Side-chain swaps in a minibinder against FmdE

The target was FmdE, from the molybdenum formylmethanofuran dehydrogenase operon of Thermodesulfobacteriota, possibly a single domain of it: MTEEQQARDQYAILLEEAGRFHGDICGGIQIGTRMTMCALRKLGIADPKGADGKKLMVFVEIDRCATDAIMALTGCRPGKRTMKVLDYGKMAATFVNLETEKAVRVTVKHKREDGEDGGSETDFGGLSEEKLLSVTEVEVPLRSEDMPGKPVRRCRCALCGEDVLDGREMNGEGATLCRPCFEKKKYYCVKTEG

The starting design was a 94-residue minibinder: GQRPLTPEERRRKLREYVAARAVLESYVRHIREEGERAAARGERAPEDTREEWRSNLETLAIYFQAIGRRLGAAYGAEADRIVAALVAEVAPFL

Co-folded model of the target and the binder:
Amino acid sequence: MTEEQQARDQYAILLEEAGRFHGDICGGIQIGTRMTMCALRKLGIADPKGADGKKLMVFVEIDRCATDAIMALTGCRPGKRTMKVLDYGKMAATFVNLETEKAVRVTVKHKREDGEDGGSETDFGGLSEEKLLSVTEVEVPLRSEDMPGKPVRRCRCALCGEDVLDGREMNGEGATLCRPCFEKKKYYCVKTEG
Amino acid sequence: GQRPLTPEERRRKLREYVAARAVLESYVRHIREEGERAAARGERAPEDTREEWRSNLETLAIYFQAIGRRLGAAYGAEADRIVAALVAEVAPFL
């Protein structure tokens, strides 16, 4: 059996697993499955949910279907602190092998045509990896504050009084502040009752 | 084969080595305190809690040991000894 046939068979199995997790199989799930397979191979992580399950951390740059595929196939999750979600809106993810410190950033370079999202008939399992993905070896400056377990640092925002965990505080203007207070920006407004 | 660290990179790794050790030690202390509290009641911590302890301890240890190896054989060996000792300290509660 050729390496290409083995990868295709493996893709079908993983695609079904990701689809069950997500609730359907869309182009983003197909792409996310391909991204994950590529990254795990390059990092030498064969069993991310079992024997290698403590060796992987993933930074995702988008909150679309591909991120669900990555979660399903790696077991990395925001609440376990093994997945970091960055709100950049880019179809990209960086996979880090915590044991070796090797990291790869995987991006999608296939240009989508109108109508390929969601219900696309494009067979992303059939595209060559070189045509579908761009892979860059990177270094990720991880800190202890990024790791699972108890918060390694806790402080309180001097303005709003809310706790800030794991080094996410901002220091400036002679005070320690949460990011929203520091930037003077919140994504919400407090409703008032008259 | 990883490339040698620059002096600045080495200083950063040393800071992270100290920080990673402290975090690991703090987590081990957490496990011991919770395990001892449960034992004082004639109990064990719930299985799901113990699974979480094992999982987090393993990841923290892997991370700490990787930093040690990046700094050189002596630091790698020290990290391994520290991990072995800390794990042994809390093994009864896991």
């Amino acid at each position: 059996m050729t390496e290409e046939q083995q990868a295709r068979d493996q893709y079908a199995i993983l695609l079904e697993e990701a689809g069950r997790f997500h609730g359907d199989i869309c182009g983003g799930i197909q792409i996310g499955t391909r991204m994950t397979m590529c990254a795990l191979r390059k990092l030498g992580i064969a069993d991310p949910k079992g024997a290698d399950g403590k060796k992987l951390m993933v930074f995702v740059e988008i909150d679309r279907c591909a991120t669900d595929a990555i979660m399903a196939l790696t077991g990395c999750r925001p609440g376990k602190r093994t997945m970091k979600v960055l709100d950049y809106g880019k179809m990209a993810a960086t996979f880090v092998n915590l044991e070796t410190e090797k990291a790869v950033r995987v991006t999608v370079k296939h240009k989508r045509e109108d109508g390929e999202d969601g219900g696309s008939e494009t067979d992303f399992g059939g595209l060559s990896e070189e045509k579908l993905l761009s892979v860059t070896e990177v270094e990720v400056p991880l800190r202890s504050e990024d790791m699972p377990g108890k918060p390694v640092r806790r402080c309180r925002c001097a303005l709003c009084g809310e706790d800030v965990l794991d080094g996410r505080e901002m220091n400036g203007e002679g005070a320690t502040l949460c990011r929203p207070c520091f930037e003077k920006k919140k994504y919400y407004c407090v409703k008032t009752e008259g | 084969g990883q490339r040698p660290l620059t002096p600045e990179e080495r200083r950063r790794k040393l800071r992270e080595y100290v920080a990673a050790r402290a975090v690991l030690e703090s987590y081990v202390r957490h496990i011991r305190e919770e395990g001892e509290r449960a034992a004082a009641r004639g109990e064990r911590a719930p299985e799901d809690t113990r699974e979480e302890w094992r999982s987090n301890l393993e990841t923290l240890a892997i991370y700490f040991q990787a930093i040690g190896r990046r700094l050189g054989a002596a630091y790698g060996a020290e990290a391994d000894r520290i991990v072995a000792a800390l794990v042994a300290e809390v093994a009864p509660f896991l």

The site was mostly loop. One side comprised target residues K54, K55 and L98 to E101. The other ran from E139 through L142, R143 and a helical turn at S144 and E145 to M147, P148, G149, K150 and V152. The binder laid two helices across this surface. All structures were modelled, and every effect on binding came from a computed interface score rather than a measurement.

The first mutant combined E58L and Y63A in the binder's second helix. E58 had rested against target K54, while Y63 had touched M147 and hydrogen-bonded to the L142 backbone. Predicted binding was weaker than for the starting design, and the binder could not be placed reliably. Losing the tyrosine's ring and hydroxyl was a plausible cause, though an acid beside a lysine had gone too.

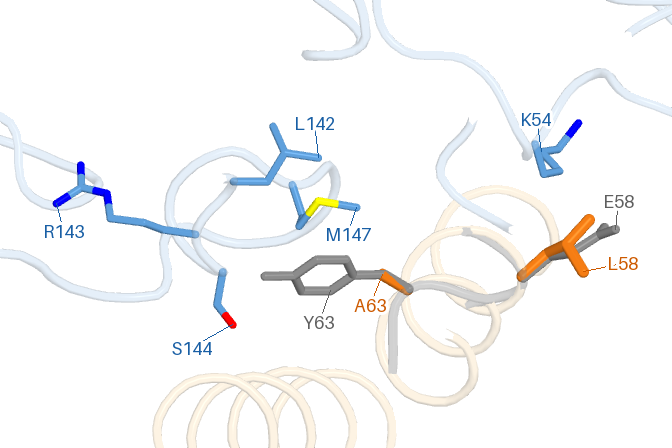
Y63A and E58L laid onto the earlier design's pose, with old side chains gray, new ones orange, and target K54, L142, R143, S144 and M147 blue. Throughout, dashed lines are the polar contacts of just the one model drawn; only those that persist from model to model count as bonds in the text.

L60K and I62F changed two hydrophobic residues on the same helix. L60 had contacted target M147, and I62 had sat among K54, L98 and E99. Computed binding went down, with no dependable pose to inspect. A charge beside methionine could have been costly, or the phenyl ring too bulky for the isoleucine's space.

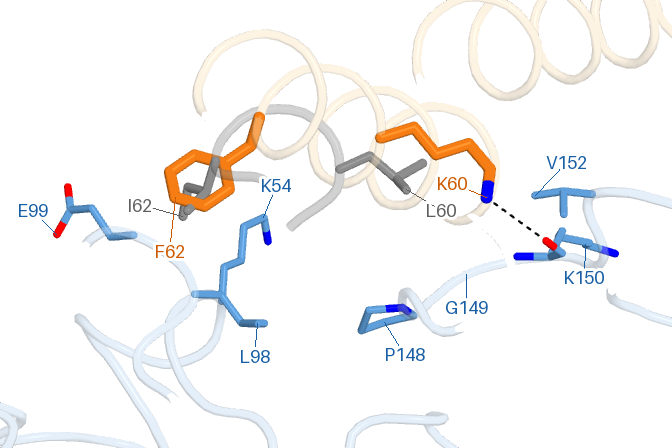
I62F and L60K with target K54, L98, E99 and P148 to K150.

Q2L and A66R came next. Q2, in the binder's N-terminal loop, had hydrogen-bonded to the backbone of target T100, and A66, in the second helix, had lain against E99. The pair was predicted to destabilize the complex, and its geometry was uncertain. Arginine might seem suited to this acidic patch, but it may have lacked room, and leucine could not offer glutamine's side-chain hydrogen bonding.

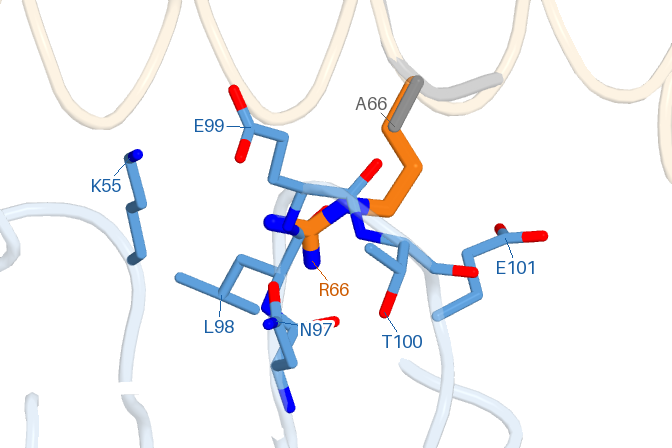
A66R superimposed on the earlier design's pose, beside target K55 and N97 to E101.

In the second helix, S55I replaced a serine that touched target K54, and Y63R replaced the tyrosine spanning L142 and M147. This mutant was inferior by the score and had no well-defined docking. Arginine can donate hydrogen bonds, but its flexible, charged chain was perhaps a poor substitute for a ring against methionine. The part played by S55I could not be separated.

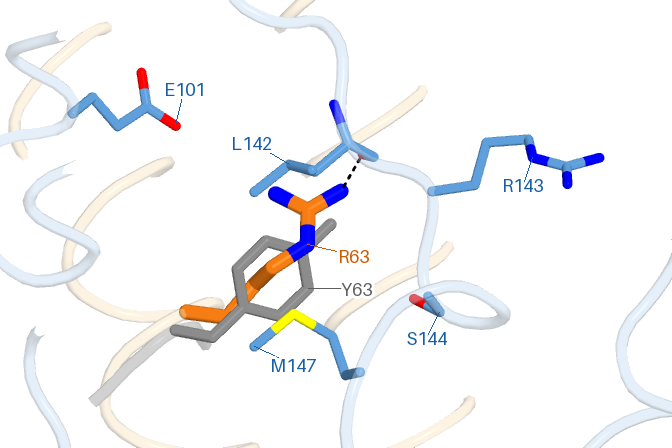
Y63R with target E101, L142, R143, S144 and M147.

I62L reshaped the side chain next to target K54, L98 and E99, while R69P replaced a second-helix arginine that hydrogen-bonded to the E99 backbone. Predicted binding was weaker, and the new contacts could not be read with confidence. Proline was the more obvious suspect, since it cannot donate that bond and tends to disrupt helices.

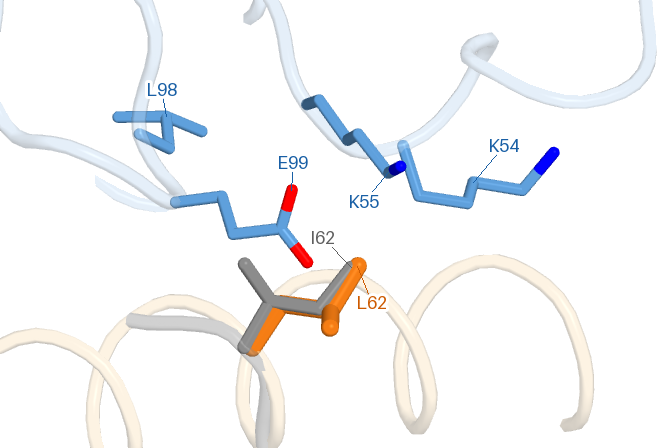
I62L laid onto the earlier design's pose among target K54, K55, L98 and E99.

Y63Q and A66V revisited the tyrosine at target L142 and M147 and the alanine at E99. Together they sent computed binding down and left the pose unresolved. Glutamine retained hydrogen-bonding groups without the flat aromatic face, and branched valine may have crowded a close approach to the target.

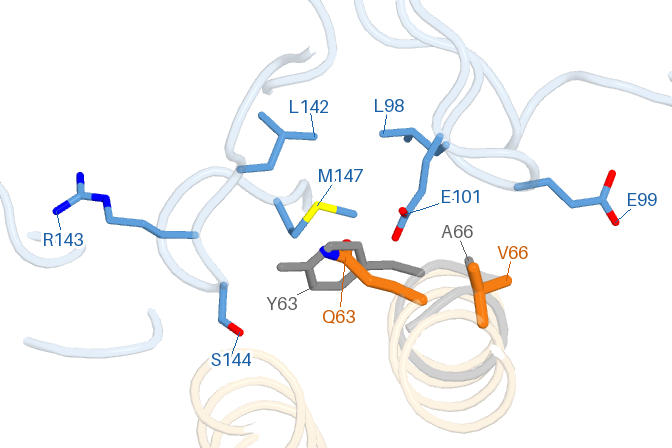
Y63Q and A66V with target L98, E99, L142 and M147.

Y63A was then paired with R70H, removing the ring at target L142 and M147 along with a second-helix arginine that only grazed E101. The result was inferior by the score, again without a trustworthy placement. Every mutant lacking Y63 had fared worse, which suggested that the tyrosine mattered, although it was never swapped alone. The starting sequence remained the best design so far.

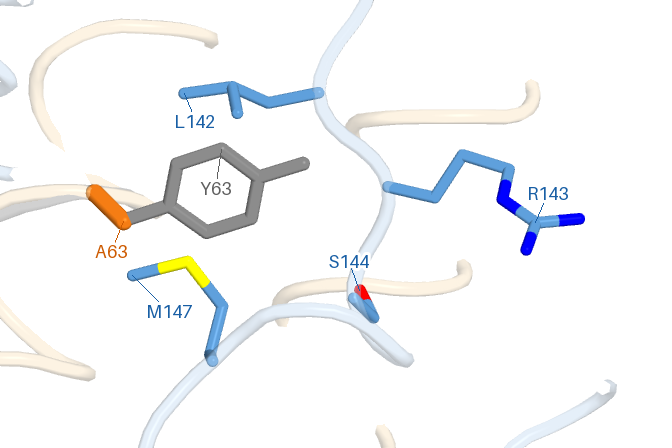
Y63A superimposed on the earlier design's pose, with target L142, R143, S144 and M147.

N56Y was a single swap in the second helix, where the asparagine had lain against target P148 and G149. It was predicted to stabilize the complex greatly. Y56 touched the same two residues, but contacts appeared elsewhere: binder T59 hydrogen-bonded to the target K54 backbone, Y63 settled against L142, and R70 formed a salt bridge with E101. The gain probably reflected better seating of the whole helix, something that need not be unique to a tyrosine. This became the best design so far.

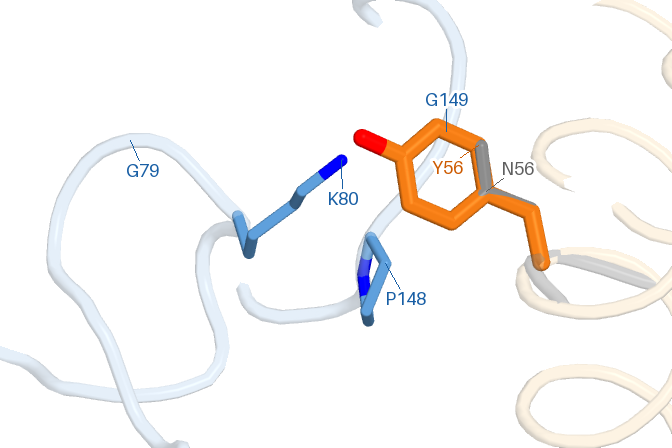
N56Y with target G79, K80, P148 and G149.

On that background, I62D put an aspartate where isoleucine had met target K54, L98 and E99. Computed binding went down sharply, and no reliable pose emerged. Despite the nearby lysines, this spot seemed to need nonpolar bulk. A short carboxylate would cover L98 poorly and could repel E99.

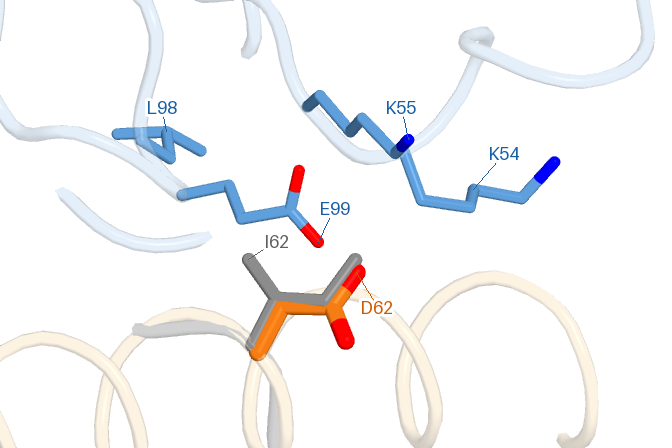
I62D laid onto the earlier design's pose, with target K54, K55, L98 and E99.

A19K and H30Y both lay in the binder's first helix. A19 had scarcely reached target S144, and H30 had leaned on K150. Predicted binding was stronger. K19 lay along S144 and made a salt bridge with E145, while Y30 kept the K150 contact and added a hydrogen bond to it. Binder Y63 also came against S144, although the backbone of A20 lost its hydrogen bond to that serine. Longer side chains reaching polar partners likely explained the gain, but neither swap could be credited alone. Both joined N56Y in the best design so far.

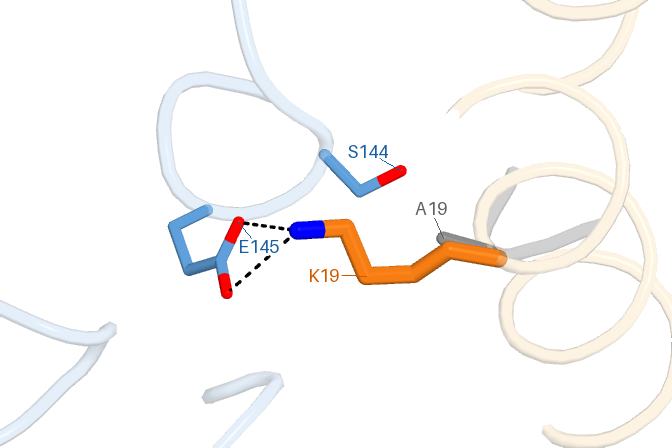
A19K with target S144 and E145.

E16H and R69T altered one residue on each helix. Binder E16 had rested on target R143 and by now hydrogen-bonded to both the backbone and side chain of S144, while R69 bonded to the E99 backbone. This mutant was far inferior by the score, and its position on the target was uncertain. Histidine probably could not reproduce the carboxylate's bonding, and threonine was likely too short to stand in for arginine.

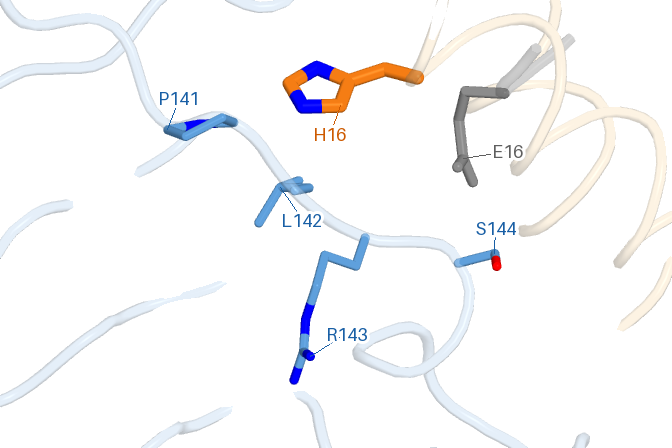
E16H with target P141, L142, R143 and S144.

E16R reversed the charge facing target R143 and S144, and I62V trimmed a carbon from the contact with K54, L98 and E99. Predicted binding was much weaker, with no convincing arrangement of the partners. An arginine beside R143 would invite repulsion and could not accept hydrogen bonds as glutamate does, though looser packing by valine may have contributed.

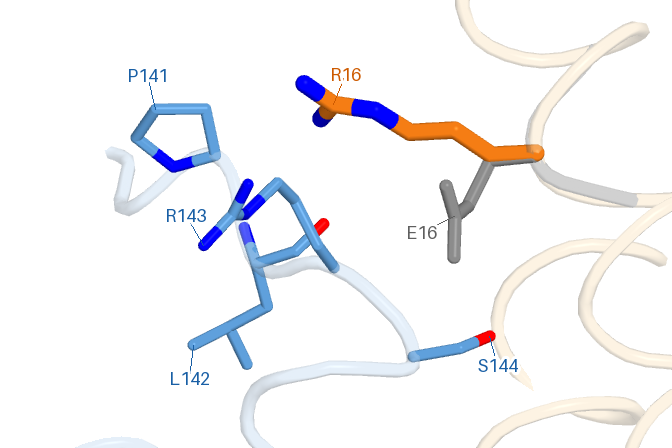
E16R superimposed on the earlier design's pose, beside target P141 to S144.

T59I and I62L were made together in the second helix. T59 had touched target P148 and bonded to the K54 backbone, and I62 had contacted K54, L98 and E99. The swaps were predicted to destabilize the complex. I59 lay against K54 and P148 without the hydrogen bond. L62 kept K54 and E99 but exchanged L98 for K55, and binder A66 came away from E99. Extra hydrophobic surface apparently did not repay the lost bond and altered fit.

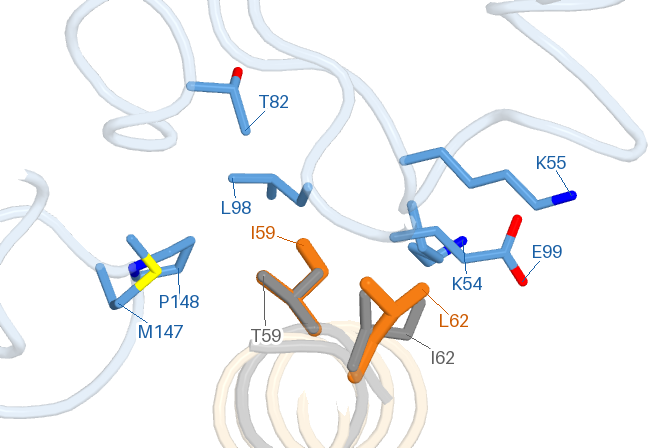
I62L and T59I with target K54, K55, L98, E99 and P148.

E16Q neutralized the glutamate at target R143 and S144, while T59Y enlarged the threonine between K54 and P148. Computed binding went down. Q16 merely brushed L142, and Y59 touched K54, L98 and P148 but made no backbone hydrogen bond. Elsewhere, binder E52 gained a salt bridge with target K150 and V23 met S144, but K19 left S144 and lay near the like charge of R153. Binder Y30 and S55 also lost their packing against K150 and K54, respectively. The interface seemed to have shifted, whether from the missing hydrogen bonds or the larger ring, and neither swap was kept.

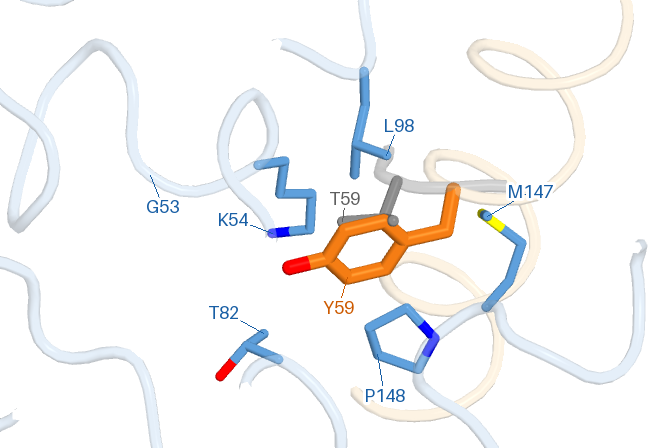
T59Y with target G53, K54, T82, L98, M147 and P148.

S26E and Y56D were introduced into the design carrying K19, Y30 and Y56. S26, in the first helix, had no persistent contact with the target, and Y56 had covered target P148 and G149. The mutant was superior by the score, and both swaps were kept. D56 still lay against P148 and G149, while E26 found no regular partner, so the contacts did not explain the gain. Added negative charge might have suited a loop bearing K150 and R153. Whichever swap was responsible, an aromatic ring at 56 was evidently dispensable in this combination.

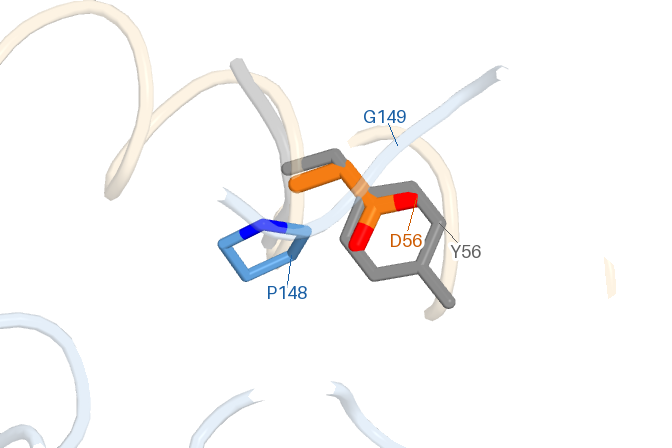
Y56D with target P148 and G149.

That mutant was the best overall, with far stronger predicted binding than the start, from which it differed by A19K, S26E, H30Y and N56D: GQRPLTPEERRRKLREYVKARAVLEEYVRYIREEGERAAARGERAPEDTREEWRSDLETLAIYFQAIGRRLGAAYGAEADRIVAALVAEVAPFL

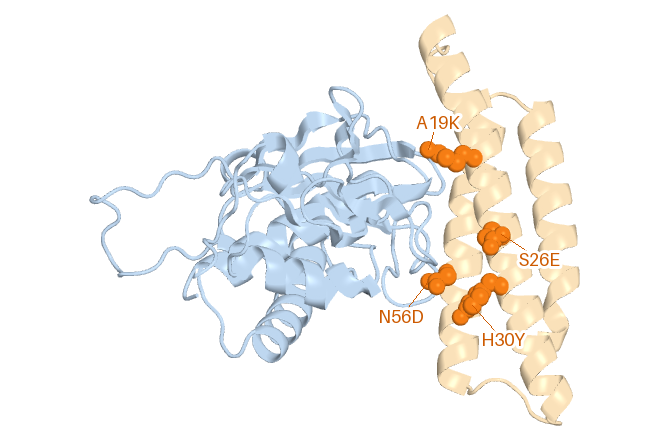
The whole final complex, with the target pale blue, the binder pale orange and the side chains that differ from the start as orange spheres.

The predictions favored a binder that hydrogen-bonded to the target's exposed backbone and fitted its small nonpolar patches closely. On the binder's second helix, that meant threonine at 59 for the K54 backbone, tyrosine at 63 for the L142 and S144 backbone and the M147 side chain, and arginine at 69 for the E99 backbone. Leucine at 60, isoleucine at 62 and a small alanine at 66 supplied the packing. At 56, against P148 and G149, tyrosine outdid asparagine, and aspartate accompanied by E26 did better still. On the first helix, the favored set was glutamate at 16 for R143 and S144, lysine at 19 for E145, and tyrosine at 30 for K150.

The clearest thing to avoid was aspartate at 62. The predictions also went against replacing E16, Y63 or R69, trading the T59 hydrogen bond for bulk, charging position 60, reshaping 62 and enlarging 66, although those lessons rested on paired swaps and were less certain for any one residue.